The target was hydrophobin from Puccinia graminis f. sp. tritici.

Target sequence: MKLSTTSFGIPMVILLFQLQASQVASFGCVNAGQDFPYPHCASKVRQESYSDGERIDVVDLIAAPWNGDFHYCDKDPFKTEACCKTDNPEFSVTKLILPDICHRPDGTRLLLN

Starting nanobody, numbered sequentially: QVQLVESGGGLVQAGGSLRLSCAVSGRTFSSKSMGWFRQAPGKEREFVAGIDWNGRITYVADSAKGRFTISRDNAKNSVYLQMDSLKPEDTALYYCAASKNGRYLFFTVSSPYPYWGQGTQVTVSS

Predicted starting complex, target first:
């Protein structure tokens, strides 16, 4: 859990408006669809360049860590919750096919920009 | 040294079936994802189907979905494309391709694949 504080010594009422706690979002894949049971954390889209001059948008995924109670995605660049078809601990896909391989925890297709 | 050799192509009537094979030489077959691509005369090479290194995940292009099935046998260092309900539009030179490593699933474009076979011809008559 991360807390942002902006001031000390300011009246408690003002400080409370500024203390919106960041907390580790927890998730599971029970609602992601029967074919998408494996929790992962997805990276931001990155571009990979190839020798023929083509550039391809790629997303990296790691198995979501488990703290004994829930899965979470709290380590840059892997901040996007995903429920995937595979239990591979690490893999990469193109941005184009990502929605067919992984869904969001709510069962919608995982589309990244 | 990685070498890929396709076989199983031929002439078949529409509605028929063929099974393509891709024999892969080299020590690292079981660490590579694999893809099938095809190229008809005058057209760009296009993705047909892909399979991850352990065979758990496959993906088939929309034009072939429900008709083609990709599989692999790591003990035989081989990848297969079962093609059913063939149409004249499936006529093409079919290539297998191997990824650089198994971290990448299959990519649906050709540029990421450093290893290619020479192809096997599939011709579907009406």
């Amino acid at each position: 859990m991360k807390l942002s504080t902006t001031s000390f010594g300011i009246p408690m009422v003002i400080l409370l408006f500024q203390l919106q706690a960041s907390q580790v979002a927890s998730f599971g894949c029970v609602n992601a669809g029967q074919d998408f049971p494996y929790p992962h954390c997805a990276s931001k889209v990155r571009q990979e360049s190839y020798s023929d001059g083509e550039r391809i948008d790629v997303v990296d995924l790691i198995a979501a860590p488990w703290n004994g109670d829930f899965h979470y995605c709290d380590k840059d660049p892997f901040k996007t919750e995903a429920c995937c078809k595979t239990d591979n601990p690490e893999f990469s896909v193109t941005k184009l096919i990502l929605p067919d391989i992984c869904h969001r925890p709510d069962g919608t297709r995982l589309l990244l920009n | 040294q990685v070498q890929l050799v396709e076989s199983g192509g031929g002439l078949v009537q529409a509605g028929g079936s063929l099974r393509l094979s891709c024999a892969v030489s080299g020590r690292t077959f079981s660490s590579k994802s694999m893809g099938w691509f095809r190229q008809a005369p005058g057209k760009e090479r296009e993705f047909v189907a892909g399979i991850d290194w352990n065979g758990r995940i496959t993906y088939v292009a929309d034009s072939a979905k429900g008709r083609f099935t990709i599989s692999r046998d790591n003990a035989k260092n081989s990848v297969y494309l079962q093609m059913d309900s063939l149409k004249p539009e499936d006529t093409a030179l079919y290539y297998c391709a191997a990824s650089k490593n198994g971290r990448y699933l299959f990519f649906t474009v050709s540029s990421p694949y450093p290893y290619w076979g020479q192809g096997t011809q599939v011709t579907v008559s009406s």

All structures and binding effects described here were computed, and only experiments could confirm them.

The first mutant, R56N+I57E, altered CDR2, where Arg56 formed a salt bridge with target Asp87 and Ile57 lay against target Lys85 and Thr86. Predicted binding was reduced, leaving the starting design as the incumbent. Asn56 made no lasting contact and Glu57 kept only Thr86, so the lost charge pair and thinner packing may both have mattered.

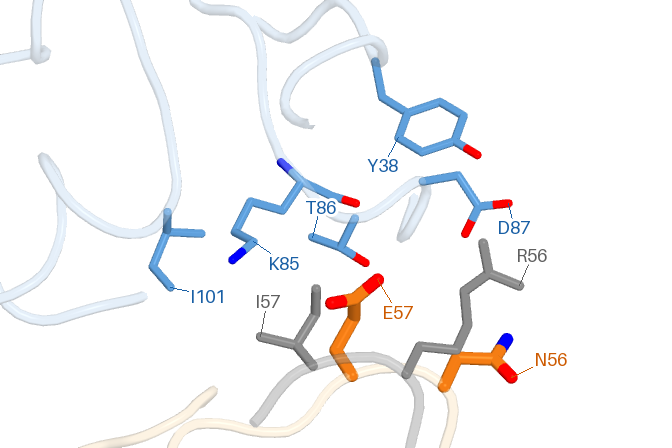
R56N+I57E near target Lys85, Thr86 and Asp87, with old side chains gray, new ones orange and target residues blue. Each close-up shows one of several predicted models, with close polar atoms joined by dashes; the description keeps to bonds found in a majority of the models.

In CDR3, Y104N+F107N replaced Tyr104, which hydrogen-bonded to target Glu48 and touched Ser92, and Phe107, which touched target Thr94. The pair was predicted to be deleterious. Asn107 still reached Thr94, and Asn104 met target Phe91 and Ser92, but the Glu48 bond was gone, a plausible cost. Binder Arg103 also lost its backbone bond to Ser92.

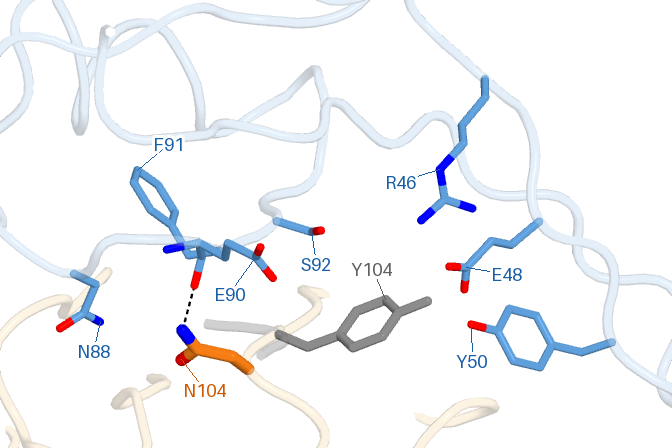
Y104N near target Glu48, Phe91 and Ser92.

Y104R+P112A changed the same tyrosine along with Pro112, which rested on target Tyr50 and Ile56. Predicted binding was improved, and this mutant became the incumbent. Arg104 formed a salt bridge with target Glu48, while Ala112 retained only Tyr50. The new charge pair probably outweighed repulsion from nearby target Arg46, although neither substitution was tested alone.

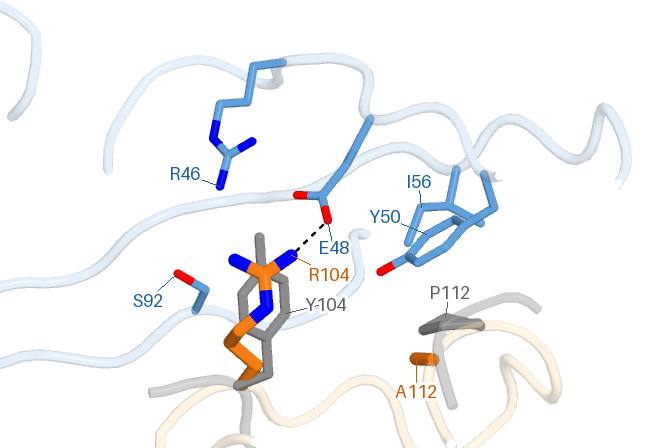
Y104R+P112A near target Arg46, Glu48, Tyr50 and Ile56.

K32Q+S111A replaced Lys32, a CDR1 residue without a stable target partner, and Ser111, which touched target Tyr50 and hydrogen-bonded to Asp52 and Glu54. The mutant was predicted to be neutral and was not kept. Gln32 stayed unengaged and Ala111 held only Tyr50, suggesting that the serine's hydrogen bonds contributed little net benefit.

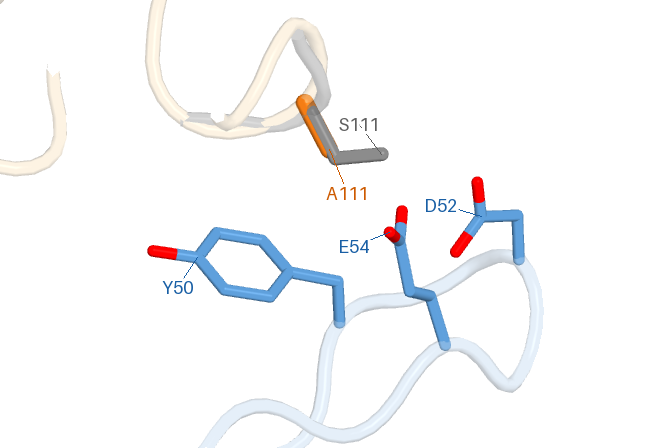
S111A beside target Tyr50, Asp52 and Glu54.

R103W+T108L put hydrophobic side chains in place of Arg103, whose backbone bonded to target Ser92, and Thr108, which grazed target Thr94, Leu96 and Ile97. Predicted binding was greatly reduced. No reliable binding pose emerged, so contacts could not explain the loss.

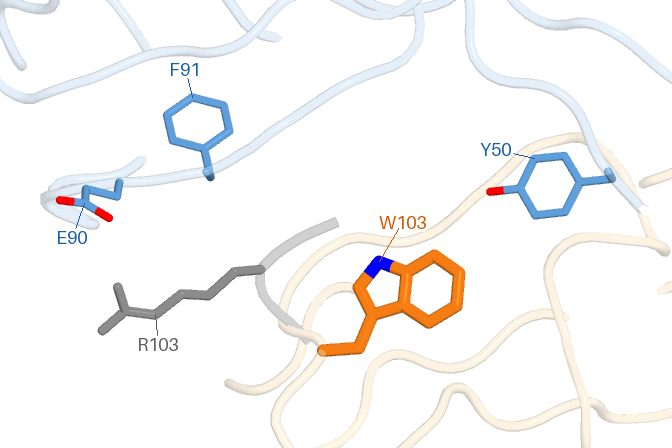
R103W laid onto the incumbent's pose, near target Tyr50, Glu90 and Phe91.

T108M+V109H changed that lightly engaged threonine and Val109, which leaned on target Ile56. The combination was predicted to be very harmful. Yet contacts grew: Met108 packed against target Leu96 and Ile97, and His109 kept Ile56 while hydrogen-bonding to target Glu54. These gains did not explain the result, though both mutants that enlarged position 108 fared badly, hinting at limited room.

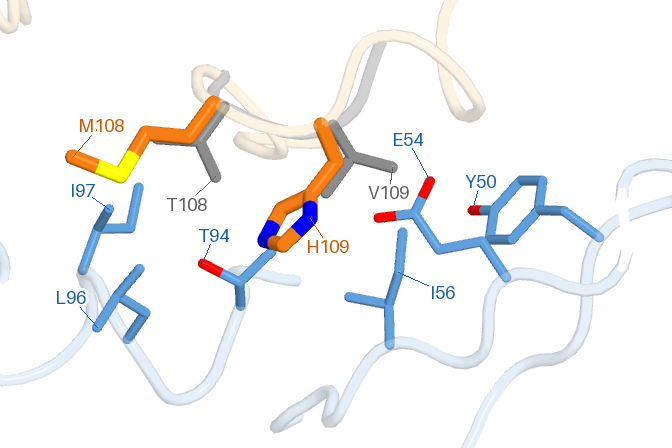
T108M+V109H near target Glu54, Ile56, Leu96 and Ile97.

Y59A+S111H replaced Tyr59, which lay against target Ile97 and Asp100, and Ser111, the partner of target Tyr50, Asp52 and Glu54. Predicted binding was reduced. His111 kept all three partners, whereas Ala59 had none, making the missing aromatic ring the likelier cause.

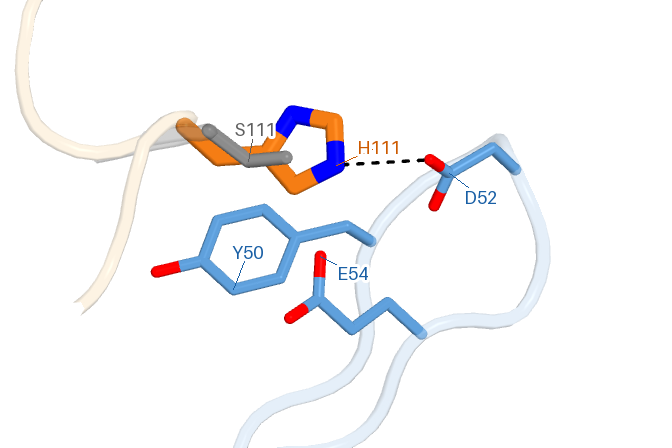
S111H beside target Tyr50, Asp52 and Glu54.

F106N+V109I altered Phe106, nestled in the incumbent among target Ile56, Val58, Ser92, Val93 and Thr94, and Val109, which also touched Ile56. This was predicted to be strongly deleterious. Ile109 kept Ile56 and added target Tyr50, but Asn106 made only a hydrogen bond to Tyr50. A small amide probably could not replace a ring covering such a largely nonpolar patch.

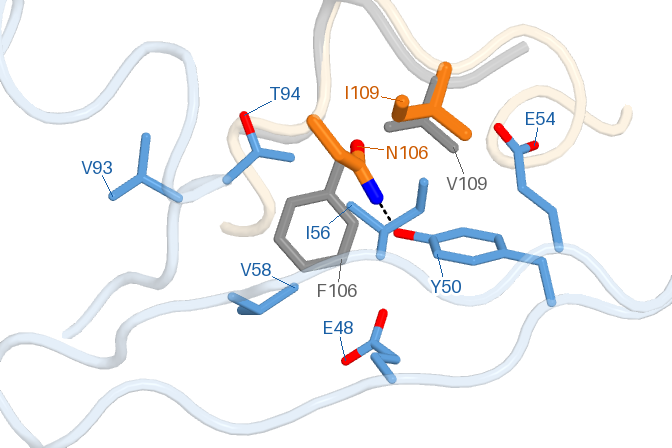
F106N+V109I near target Tyr50, Ile56, Val58, Val93 and Thr94.

F106G+S111I removed the side chain from that same patch and replaced the serine bonded to target Asp52 and Glu54. Predicted binding was sharply reduced, and the complex could not be modelled with confidence. Losing Phe106 was again a plausible cause, though a greasy isoleucine beside two acids may have contributed.

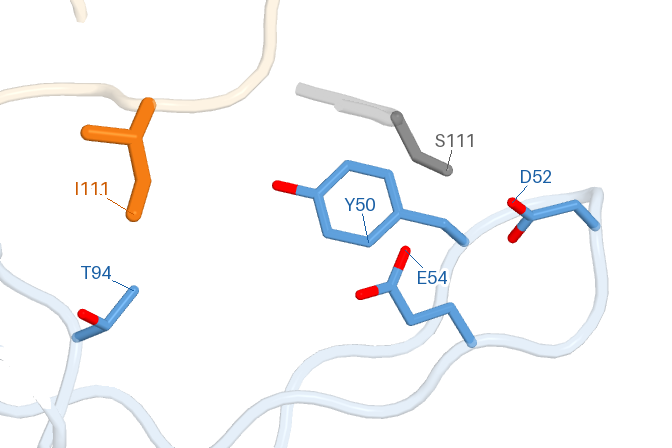
S111I laid onto the incumbent's pose, near target Tyr50, Asp52 and Glu54.

R56T+L105P replaced the arginine paired with target Asp87, together with Leu105, which touched target Phe91 and Val93 and bonded backbone to backbone with Ser92. The mutant was predicted to be very harmful. In a shifted pose, Thr56 met target Asn88 instead, and Pro105 touched target Val58, Ser92 and Val93. Binder residues 103 and 105 both lost their backbone bonds to Ser92. Proline lacks an amide hydrogen and restricts the backbone, so it may have disrupted this strand-like pairing.

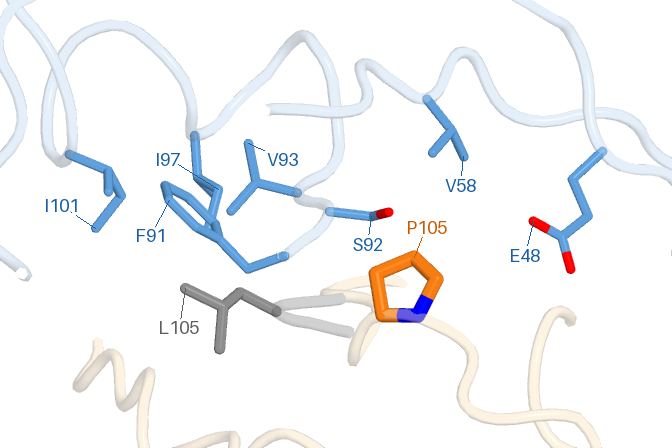
L105P near target Val58, Phe91, Ser92 and Val93.

S31T+S110R changed serines in CDR1 and CDR3, neither in sustained contact with the target. The pair was predicted to be beneficial and gave the new incumbent. Neither Thr31 nor Arg110 gained a stable partner, so direct contacts left the improvement unexplained.

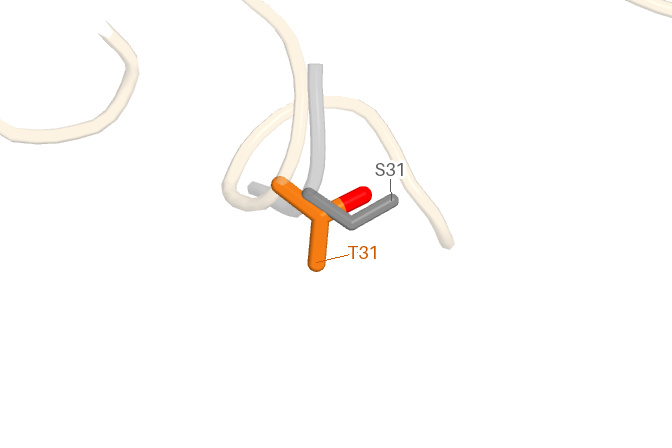
S31T, with no target residue close enough to be drawn.

I57L+R103I replaced Ile57, still against target Lys85 and Thr86, and Arg103, which in this incumbent formed a salt bridge with target Glu90 besides its backbone bond to Ser92. Predicted binding was essentially unchanged, and the incumbent stayed. Leu57 added target Ile101, while Ile103 packed against target Glu90 and Phe91 and preserved the Ser92 bond. The backbone at 103 therefore seemed more important than the charge.

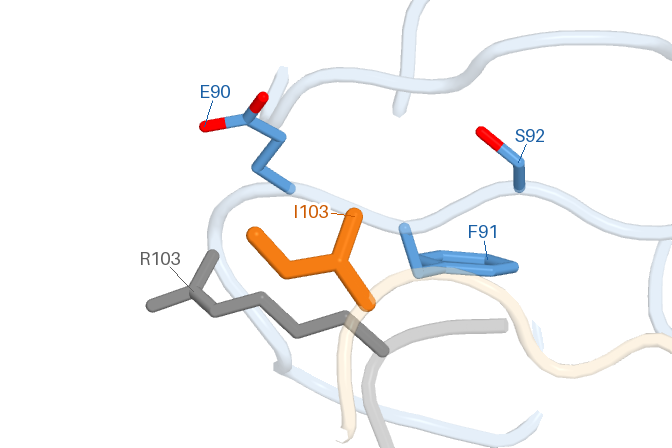
R103I beside target Glu90, Phe91 and Ser92.

L105K+S111D introduced charges at Leu105, which sat against target Phe91 and Val93, and Ser111, which bonded to target Asp52 and Glu54. This was predicted to be strongly deleterious. No dependable pose was found, but burying lysine in a nonpolar site and placing aspartate beside other acids were both plausible penalties.

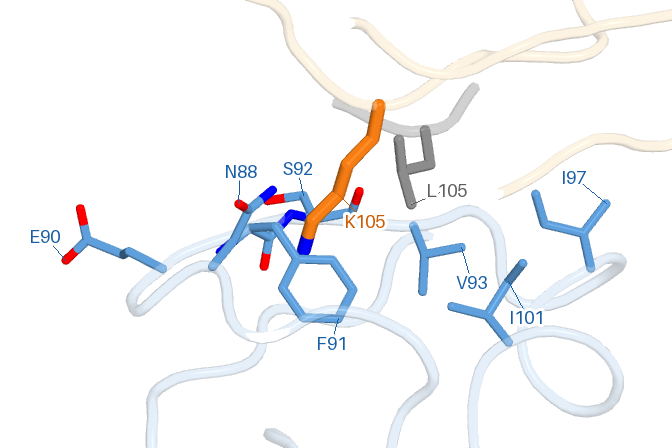
L105K laid onto the incumbent's pose, near target Phe91, Ser92 and Val93.

S33V+S111G changed Ser33, which had no lasting target contact, and removed the serine side chain next to target Tyr50, Asp52 and Glu54. Predicted binding was improved, and both substitutions were carried forward. Val33 remained unengaged, but the Gly111 backbone hydrogen-bonded to Asp52 and Glu54, and the backbone of binder Arg110 gained a bond to Glu54. Glycine may have let the loop settle closer, although a contribution from Val33 could not be excluded.

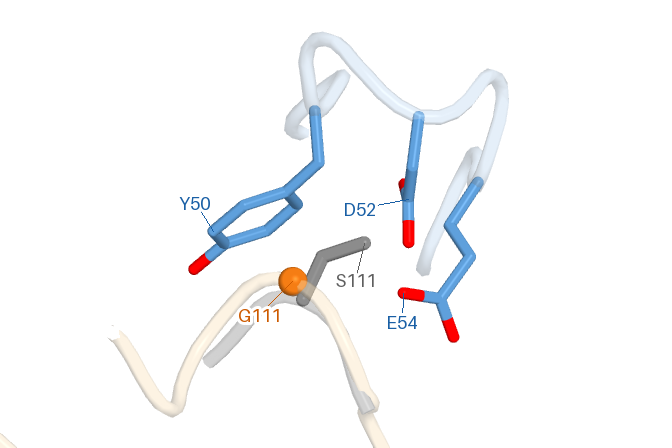
S111G beside target Tyr50, Asp52 and Glu54.

W53T+I57L replaced Trp53, which only brushed target Asn88, and Ile57, now touching target Lys85, Thr86 and Ile101. The mutant was predicted to be harmless but did not displace the incumbent. Thr53 had no stable partner and Leu57 kept all three, suggesting that the tryptophan was dispensable and either aliphatic residue suited position 57.

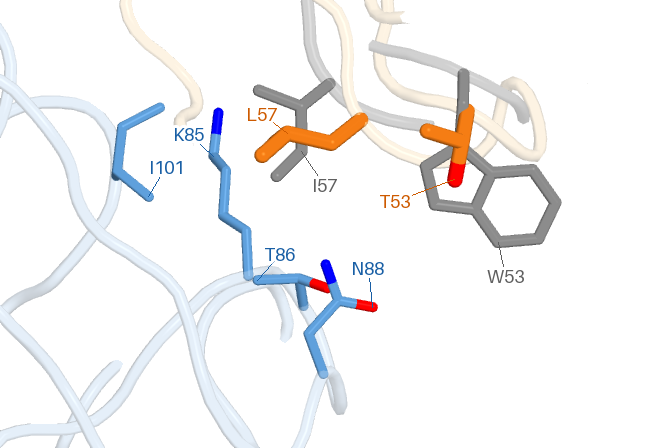
W53T+I57L near target Lys85, Thr86, Asn88 and Ile101.

Y59L+F107G removed two rings that touched target Ile97, with Tyr59 also reaching target Asp100. Predicted binding was greatly reduced. Leu59 lost its contacts, and Gly107 merely skimmed target Thr94 and Ile97. The nanobody shifted, breaking the Arg104 salt bridge to target Glu48 and the Arg103 backbone bond to target Ser92. The rings had probably helped hold its orientation.

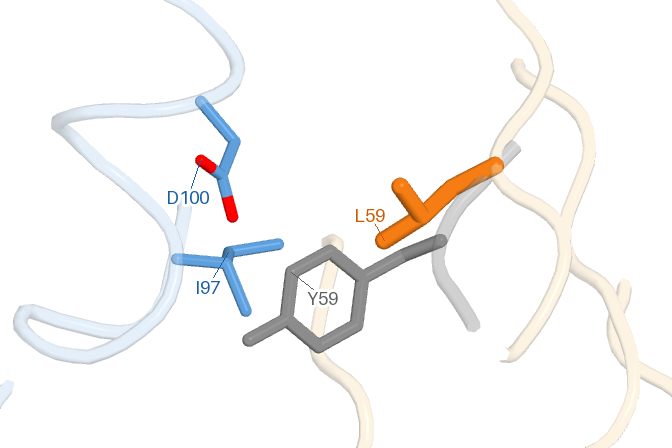
Y59L near target Ile97 and Asp100.

The best design carried S31T+S33V+Y104R+S110R+S111G+P112A, and its predicted binding was greatly improved over the start, with a confidently modelled interface.

Final sequence: QVQLVESGGGLVQAGGSLRLSCAVSGRTFSTKVMGWFRQAPGKEREFVAGIDWNGRITYVADSAKGRFTISRDNAKNSVYLQMDSLKPEDTALYYCAASKNGRRLFFTVRGAYPYWGQGTQVTVSS

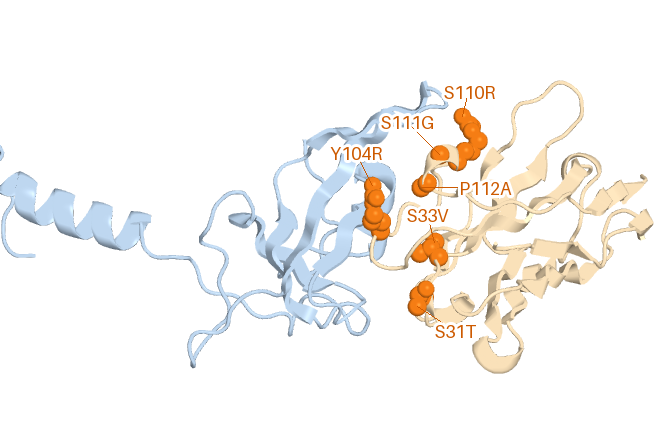
The final complex, with the target pale blue, the binder pale orange and side chains that differ from the start as orange spheres.

The predictions favored a binder whose CDR3 paired with the backbone of target Ser92 through positions 103 and 105, while Leu105 and Phe106 covered the neighboring nonpolar surface. They also favored aromatic residues at 59 and 107 against target Ile97, isoleucine or leucine at 57, and arginines at 56 and 104 facing target Asp87 and Glu48. Binder Val109 remained against target Tyr50 and Ile56, and a small residue at 111, glycine in the best design, suited target Asp52 and Glu54.

Because substitutions came in pairs, these individual preferences remained inferences. The predictions argued against proline or lysine at 105, loss of the rings at 59, 106 and 107, bulk at 108, and isoleucine or aspartate at 111. Extra contacts alone did not guarantee better predicted binding.